A tyrosine with a lysine and an arginine close beside it marks this site on PhoU, a phosphate-transport accessory protein from Bacillota. Around that polar cluster lies a largely hydrophobic, helical surface. The structures and effects described here all came from computation, and none was measured in an experiment.

Target: MKKTKLETDYEVLLQGIEKLSVLTIGAYENTLEALKTLDLEIALQIIKQDQDIDDLQEDITEESTIFIIRQQPVASDLRKILMVMRLATEYERIADYTKNLAEYIILIKQNESLEHYEKNVDKLVRMLEIVINMLKLVMEGLQEENKAKIKEAADMDKQVDEIYNELLASLITHIQVVDGKVFGTAYAILINKYIERAGDHVTNIAEEILYALKGRRYHLN

Starting 63-residue minibinder: MRRRRRLTPRERRELRRERRRRRRELYRAVKRYAASGDDDDLDEFEFHAMLFISVVLEELEDD

In silico complex, binder last:
Amino acid sequence: MKKTKLETDYEVLLQGIEKLSVLTIGAYENTLEALKTLDLEIALQIIKQDQDIDDLQEDITEESTIFIIRQQPVASDLRKILMVMRLATEYERIADYTKNLAEYIILIKQNESLEHYEKNVDKLVRMLEIVINMLKLVMEGLQEENKAKIKEAADMDKQVDEIYNELLASLITHIQVVDGKVFGTAYAILINKYIERAGDHVTNIAEEILYALKGRRYHLN
Amino acid sequence: MRRRRRLTPRERRELRRERRRRRRELYRAVKRYAASGDDDDLDEFEFHAMLFISVVLEELEDD
């Protein structure tokens, strides 16, 4: 089997994206544990640990630019390199949301009243588990060039959106601000928002991959 | 290795005062959002939550 320089260099870029995916999934698994336990130490670790992801995203973007300059890819090859650059940005953005999630978990932990948070935490956990599964499935789909898996991952966002809307309605009804306190329920609204944003960005990843594989722009809302 | 100067007692008192001020602003933003359900008020809530967490994190780092 003969591999061109172009094919070999592209495989290296995909390995970089795979590493970004593994790091992002790991950050989300840590966030899930922090959400379940309200463990301050885990949340603080998440806030501190994003530098490796930022550096890798920058490296992939630089290497992709060099690839384009030196190899002058056309048609489907160019679409693949542009996909790599866009995926690197999307993964970094999705990973960055774990800092926001960890911050709101800290605020919940610092509150003494958890009246309605405890009723809703199982749904937040379920949303986050769906996002983690979407991330895993979309990367499997990329590795296998399996369009059906990529579409399945994007379709899972419908479940995230349904839980998001249900939770938001419930949480707004039960917001309590008493004697200058903000209850953990209010911060759960922000957690709900950021998990939904993460799901949206996984659908962006799916759209970019499908475009690169077929040469047509998909809207996977 | 993190290297952070520990806060003096005066700086800690000022930080606690700032925390109380930002908490009050956050409470007002949350209350407004609770009454309206409006996306603009949610954005203001989020903004003030970000301001408040920055002080909370600074206090946690000093401990």
């Amino acid at each position: 089997m003969k591999k061109t320089k172009l094919e070999t260099d592209y495989e290296v870029l995909l390995q970089g994206i795979e590493k970004l995916s593994v790091l992002t999934i790991g950050a989300y698994e840590n966030t899930l544990e922090a959400l379940k336990t309200l463990d301050l130490e885990i949340a603080l670790q998440i806030i501190k640990q994003d530098q490796d992801i930022d550096d890798l995203q920058e490296d992939i973007t630089e290497e992709s630019t060099i690839f384009i300059i030196r190899q002058q890819p056309v048609a489907s090859d160019l679409r693949k390199i542009l996909m790599v650059m866009r995926l690197a940005t999307e993964y970094e953005r999705i990973a960055d949301y774990t800092k926001n999630l960890a911050e709101y978990i800290i605020l919940i932990k610092q509150n003494e009243s958890l009246e309605h948070y405890e009723k809703n935490v199982d749904k937040l956990v379920r949303m986050l588990e769906i996002v983690i599964n979407m991330l895993k499935l979309v990367m499997e789909g990329l590795q296998e060039e399996n369009k059906a898996k990529i579409k399945e991952a994007a379709d899972m966002d419908k479940q995230v959106d349904e839980i998001y809307n249900e939770l938001l309605a419930s949480l707004i009804t039960h917001i309590q601000v008493v004697d200058g306190k903000v209850f953990g329920t209010a911060y759960a609204i922000l957690i709900n928002k950021y998990i939904e944003r993460a799901g949206d960005h996984v659908t962006n990843i799916a759209e970019e991959i499908l475009y690169a594989l077929k040469g047509r722009r998909y809207h996977l809302n | 290795m993190r290297r952070r100067r520990r806060l003096t007692p005066r700086e800690r008192r000022e930080l606690r005062r700032e925390r109380r001020r930002r908490r009050r602003e956050l409470y007002r933003a949350v209350k407004r959002y609770a009454a309206s359900g409006d996306d603009d008020d949610l954005d203001e809530f989020e903004f003030h939550a970000m301001l408040f967490i920055s002080v909370v994190l600074e206090e946690l780092e000093d401990d």

The binder's first helix laid Leu26, Tyr27, Val30, Tyr33 and Ala34 along the target between Ile172 and Ile189. Its second set Phe45 against target Ala186 and Leu190, Glu46 against the cluster of Lys193, Tyr194 and Arg197, and Phe52 and Ile53 against target Leu107. Each variant was built on the incumbent, the best design up to that point, and compared with it.

E46D/F52L came out ahead in the prediction and became the incumbent. The shorter Asp46 gave up the salt bridge to target Arg197, kept its contacts with Leu190, Lys193 and Tyr194, and added a hydrogen bond to target Tyr104. Leu52 rested on target Leu107 as the phenylalanine had, while binder Arg23 and Leu26 picked up target Phe183. A carboxylate held between tyrosines plausibly helped, though neither substitution was tested alone.

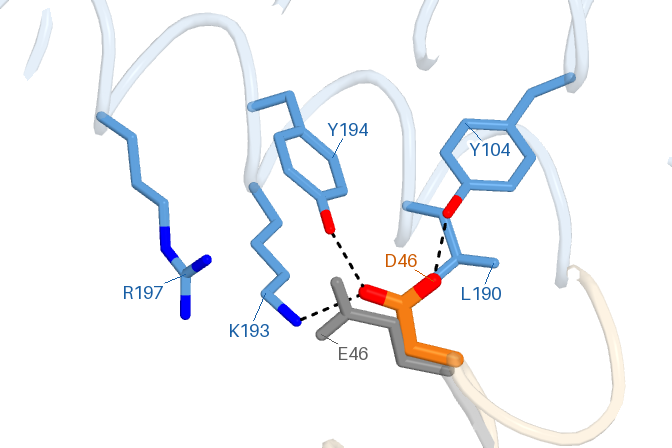
E46D among target Tyr104, Lys193, Tyr194 and Arg197, with the old side chain gray, the new one orange and target residues blue. In every panel, a dashed line is a polar contact in that particular model; the text counts only contacts that most of the models share.

R19Q/V56W was predicted to weaken binding sharply. Arg19 had only grazed target Gln110, and Gln19 made no lasting contact. Trp56 exchanged the valine's contact with target Leu107 for Ile106 and Gln110, and the first helix lost its hold on target Phe183. The bulky indole may have shifted the whole binder.

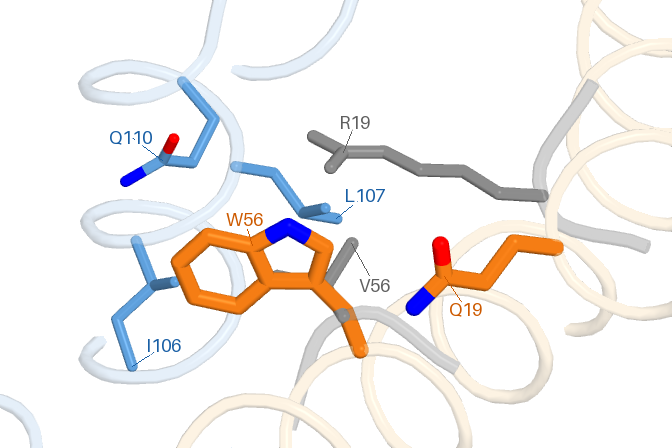
V56W and R19Q with target Ile106, Leu107 and Gln110.

With Y27L/Y33A, the modelled interface deteriorated badly, and the binder could no longer be placed with confidence. Tyr27 had covered target Val182, and Tyr33 had spanned target Ile172 and Ile189. Removing both rings probably left too little surface against this hydrophobic stretch.

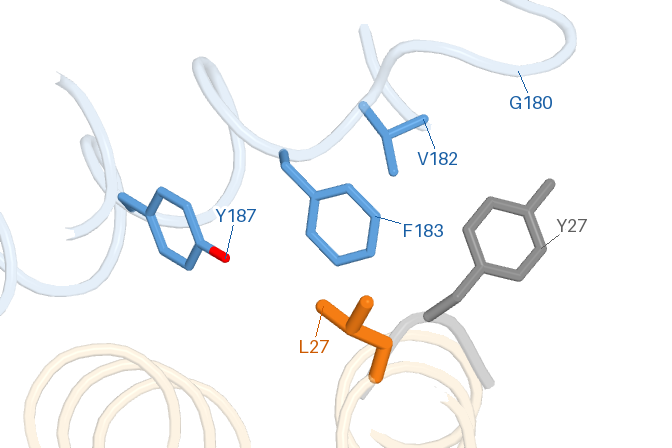
Y27L, laid onto the earlier pose, near target Val182, Phe183 and Tyr187.

D43N/L60I made little difference to the prediction and was not kept. Asn43 lost the aspartate's salt bridge to target Lys193, while Ile60 met target Leu40 just as the leucine had. That salt bridge appeared dispensable.

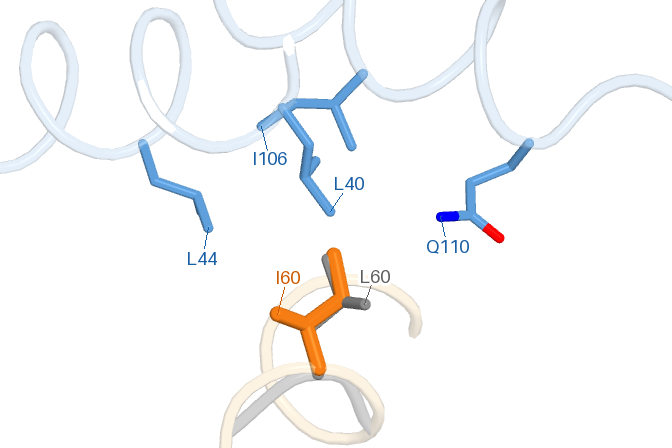
L60I beside target Leu40, Leu44, Ile106 and Gln110.

R4E/L26V/Y33F/L60I fell far behind in the prediction, with no reliable binding mode. Arg4 had lacked a stable contact, and L60I had just been tolerated. Suspicion therefore fell on shortening Leu26, which lay against target Phe183 and Tyr187, or on removing the hydroxyl of Tyr33.

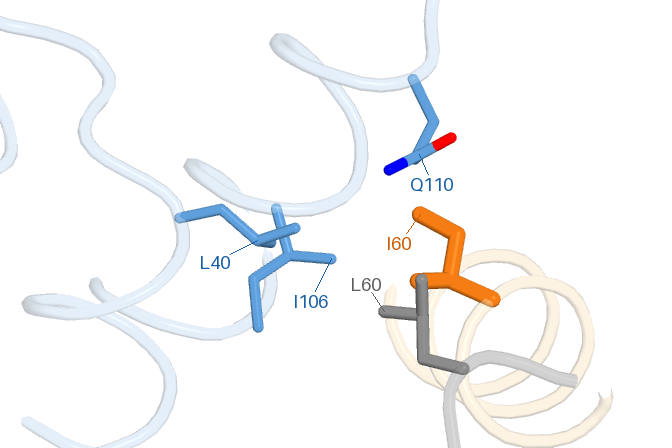
L60I, superimposed on the earlier pose, with target Leu40, Ile106 and Gln110.

L52M/I53D was computed to be strongly unfavorable and left the binder's position uncertain. Both original residues had touched target Leu107, and Ile53 also met Glu103 and Ile106. Methionine preserved the hydrophobic character, so an aspartate facing a glutamate and nonpolar side chains was the likelier problem.

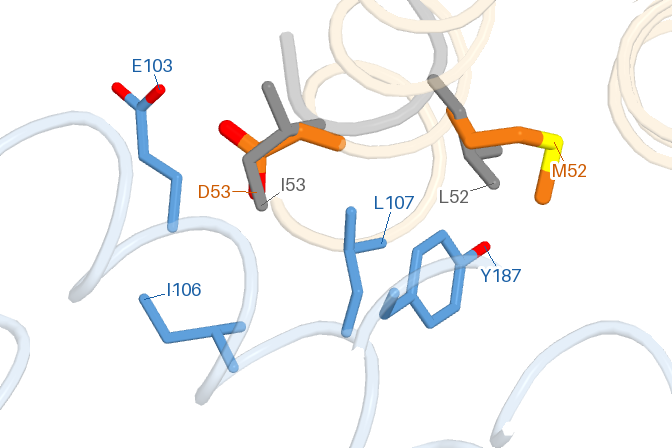
I53D and L52M with target Glu103, Ile106, Leu107 and Tyr187.

L42F/L60Q left predicted binding about level, and the incumbent stayed. Phe42 added target Leu190 to the leucine's contact with Lys193, but binder Asp43 and Asp46 lost their salt bridges to that lysine. Gln60 only brushed target Leu40. Gains and losses may have cancelled.

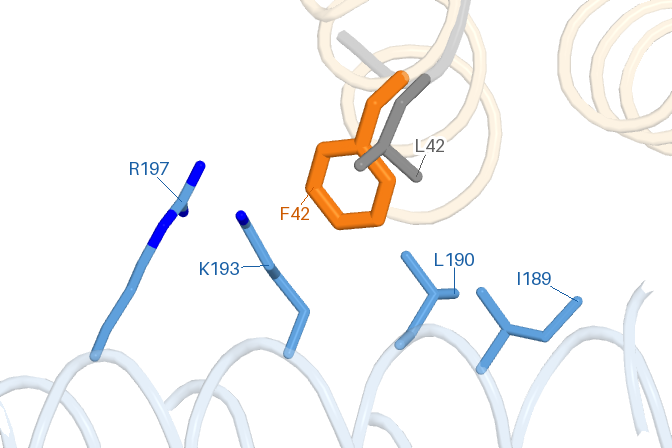
L42F near target Ile189, Leu190, Lys193 and Arg197.

D43F/I53K came out well behind in the prediction. Phe43 found no steady partner. Lys53 formed a salt bridge with target Glu103 but lost Ile106, and binder Val30, Tyr33 and Asp46 shed packing contacts elsewhere. The new charge pair evidently did not make up for the disturbance.

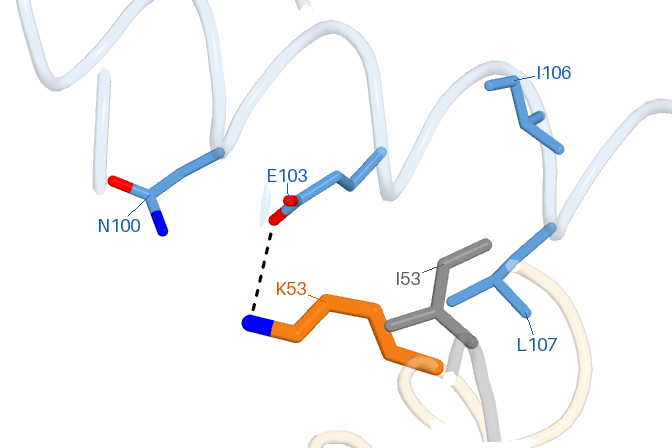
I53K facing target Asn100, Glu103, Ile106 and Leu107.

For R23L/A34L/F45H/D46M, the computed effect was severely unfavorable, and no dependable pose emerged. Arg23 had rested on target Phe183, and Ala34 on Ile175. Histidine put a polar ring where Phe45 had met target Ala186, Ile189 and Leu190, while methionine could not reproduce the polar bonds of Asp46. Any of these could have contributed.

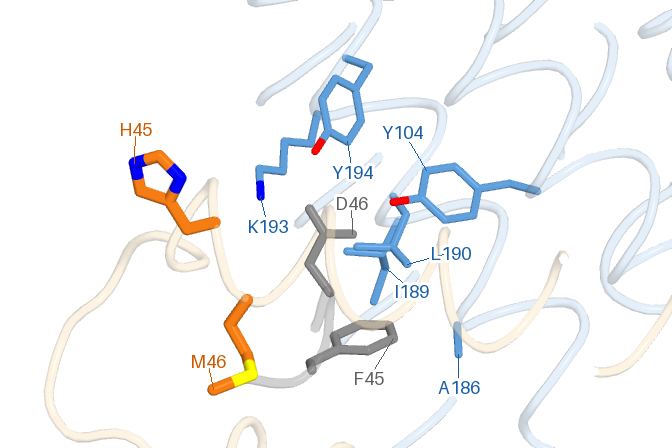
D46M and F45H, overlaid on the earlier pose, with target Tyr104, Leu190, Lys193 and Tyr194.

F45S/I53K was predicted to weaken binding greatly, without a convincing docked arrangement. Serine was too small to cover target Ala186, Ile189 and Leu190, and lysine again brought charge beside target Leu107. The earlier Lys53 variant had retained a pose, hinting that losing the Phe45 ring did further harm.

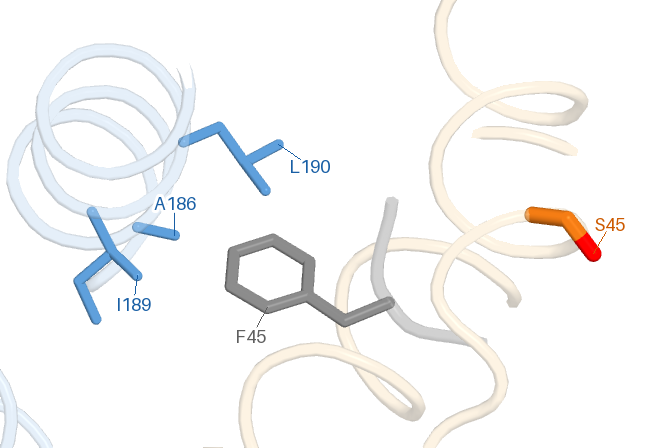
F45S, placed in the earlier pose, against target Ala186, Ile189 and Leu190.

The modelled interface deteriorated markedly with L52N/L57Y. Asn52 no longer held target Leu107. Tyr57 gained a hydrogen bond to target Glu103 where the leucine had made only glancing contacts, but binder Leu60 came away from target Leu40. Lost hydrophobic packing probably outweighed the new bond.

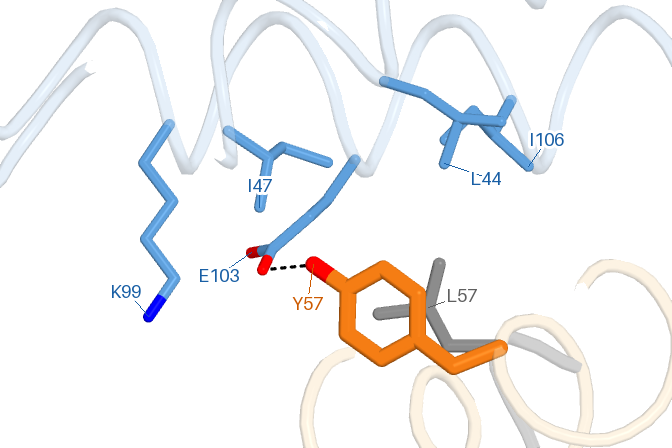
L57Y among target Leu44, Ile47, Glu103 and Ile106.

K31Y/L42N trailed far behind in the prediction and could not be positioned reliably. Lys31 had hydrogen-bonded to the target backbone at Ile175 and Val178, which a rigid tyrosine might struggle to do. Asparagine also removed the nonpolar surface that Leu42 had offered target Lys193.

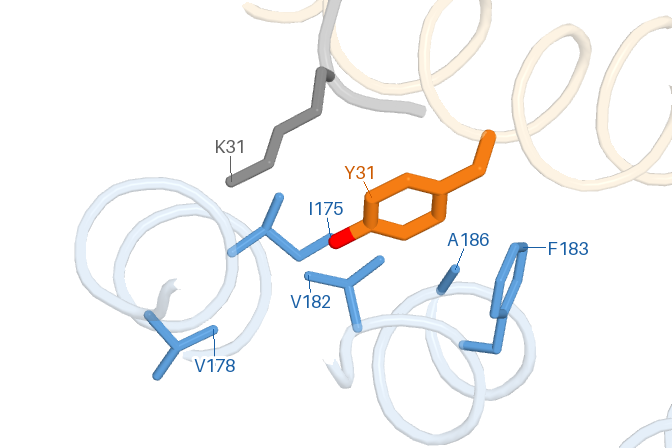
K31Y, mapped onto the earlier pose, near target Ile175, Val178 and Val182.

Y27L/L57I was computed to be clearly unfavorable. Leu27 merely skimmed target Gly180 and Val182, whereas the tyrosine had packed against Val182. Ile57 stayed as loosely engaged as the leucine, and binder Leu60 lost target Leu40. Leucine at position 27 seemed to lack the reach or shape for this loop.

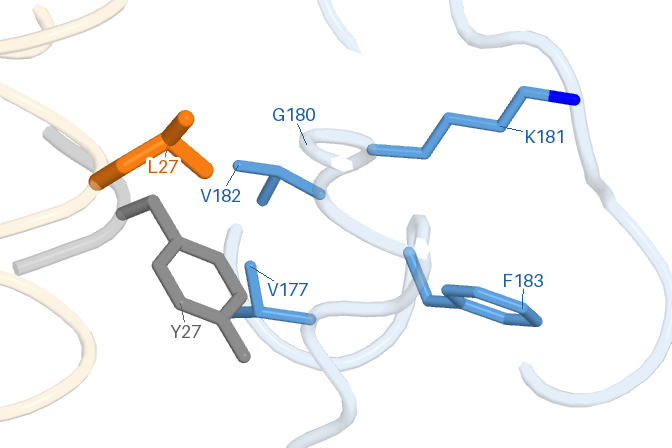
Y27L beside target Gly180, Lys181, Val182 and Phe183.

Y27M/F47Y/M50Q/I53A was predicted to strengthen binding and replaced the incumbent. Met27 kept target Val182 and added Phe183, perhaps because its unbranched chain could follow the loop. Binder Tyr47 had no steady contact, and Gln50 only light ones. Ala53 lost target Ile106 but retained Glu103 and Leu107. Meanwhile, binder Ala49 gained target Tyr104 and Val56 gained Gln110, suggesting that the small residue let the helix settle closer. No variant isolated these effects.

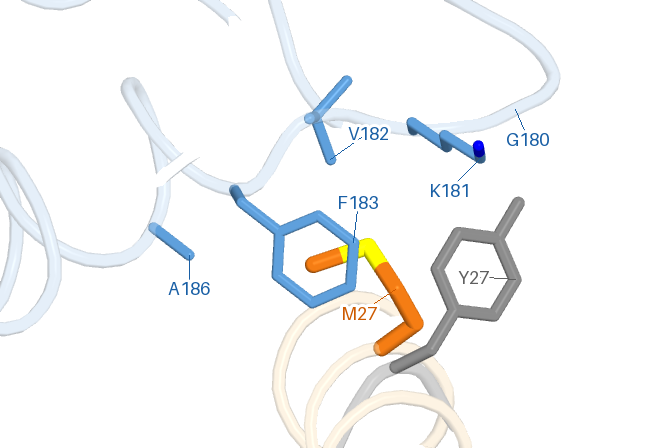
Y27M next to target Val182, Phe183 and Ala186.

A53E/L57D was predicted to weaken binding drastically, and the pose became unreliable. Ala53 had sat against target Glu103 and Leu107, and Leu57 against target Ile47. Carboxylates there probably suffered both repulsion from the glutamate and the cost of burial against hydrocarbon.

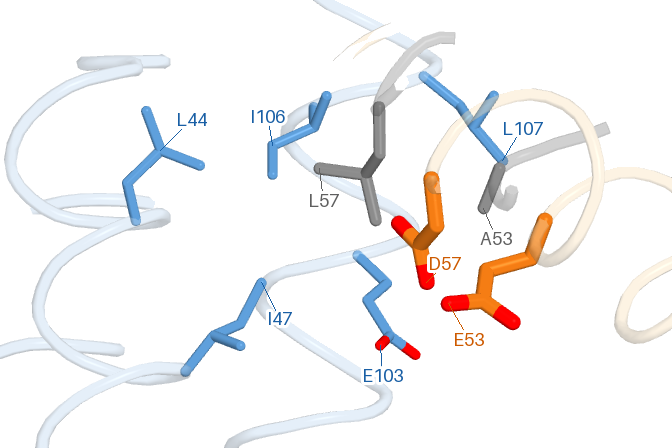
A53E and L57D with target Ile47, Glu103, Ile106 and Leu107.

The prediction hardly moved for M1Q/D43L, which was not carried forward. Both original residues had been marginal, and neither replacement made a stable contact. Binder Asp46 switched its salt bridge from target Lys193 to Arg197, suggesting that either partner could serve.

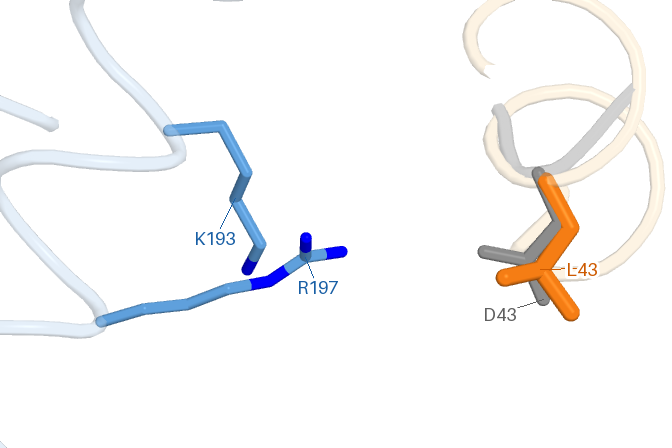
D43L near target Lys193 and Arg197.

V30L/A34R/L42I/A53H proved strongly unfavorable in the computation. Leu30 and Ile42 kept their predecessors' partners, and His53 even added target Ile106. Arg34 retained target Ile175 but lost Ile172, while binder Lys31, Asp46 and Ala49 lost contacts with target Val178, Lys193 and Tyr104, respectively. Larger side chains at close-fitting positions may have pushed the helices outward.

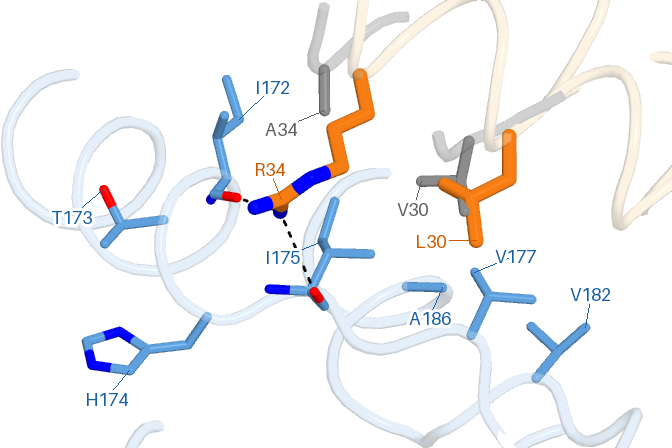
A34R and V30L with target Ile172, Ile175, Val182 and Ala186.

The best design overall carried Y27M/E46D/F47Y/M50Q/F52L/I53A. It came out far ahead of the start in the prediction, with a confidently modelled interface.

Final design: MRRRRRLTPRERRELRRERRRRRRELMRAVKRYAASGDDDDLDEFDYHAQLLASVVLEELEDD

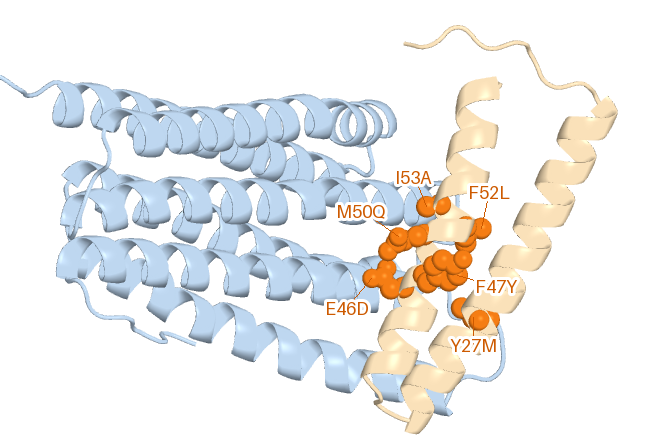
The final complex, with the target pale blue, the binder pale orange and side chains differing from the start as orange spheres.

Most of these lessons rest on combined substitutions, but the predictions favored hydrophobic packing on both sides of a polar anchor. That anchor was binder Asp46, bonded to target Tyr104, Tyr194 and a nearby basic residue, with Phe45 covering target Ala186, Ile189 and Leu190. On the first helix, they favored Leu26 and a flexible Met27 against target Phe183, Lys31 reaching the loop backbone, and Tyr33 with compact Val30 and Ala34 along target Ile172 and Ile175. On the second, they favored Leu52, a small Ala53 and Val56 around target Leu107, with Leu57 against target Ile47. Binder positions 1, 43 and 60 tolerated some variation. The predictions argued against charge at position 53, leucine at 27, polar replacements at 45 or 52, and added bulk at 34 or 56.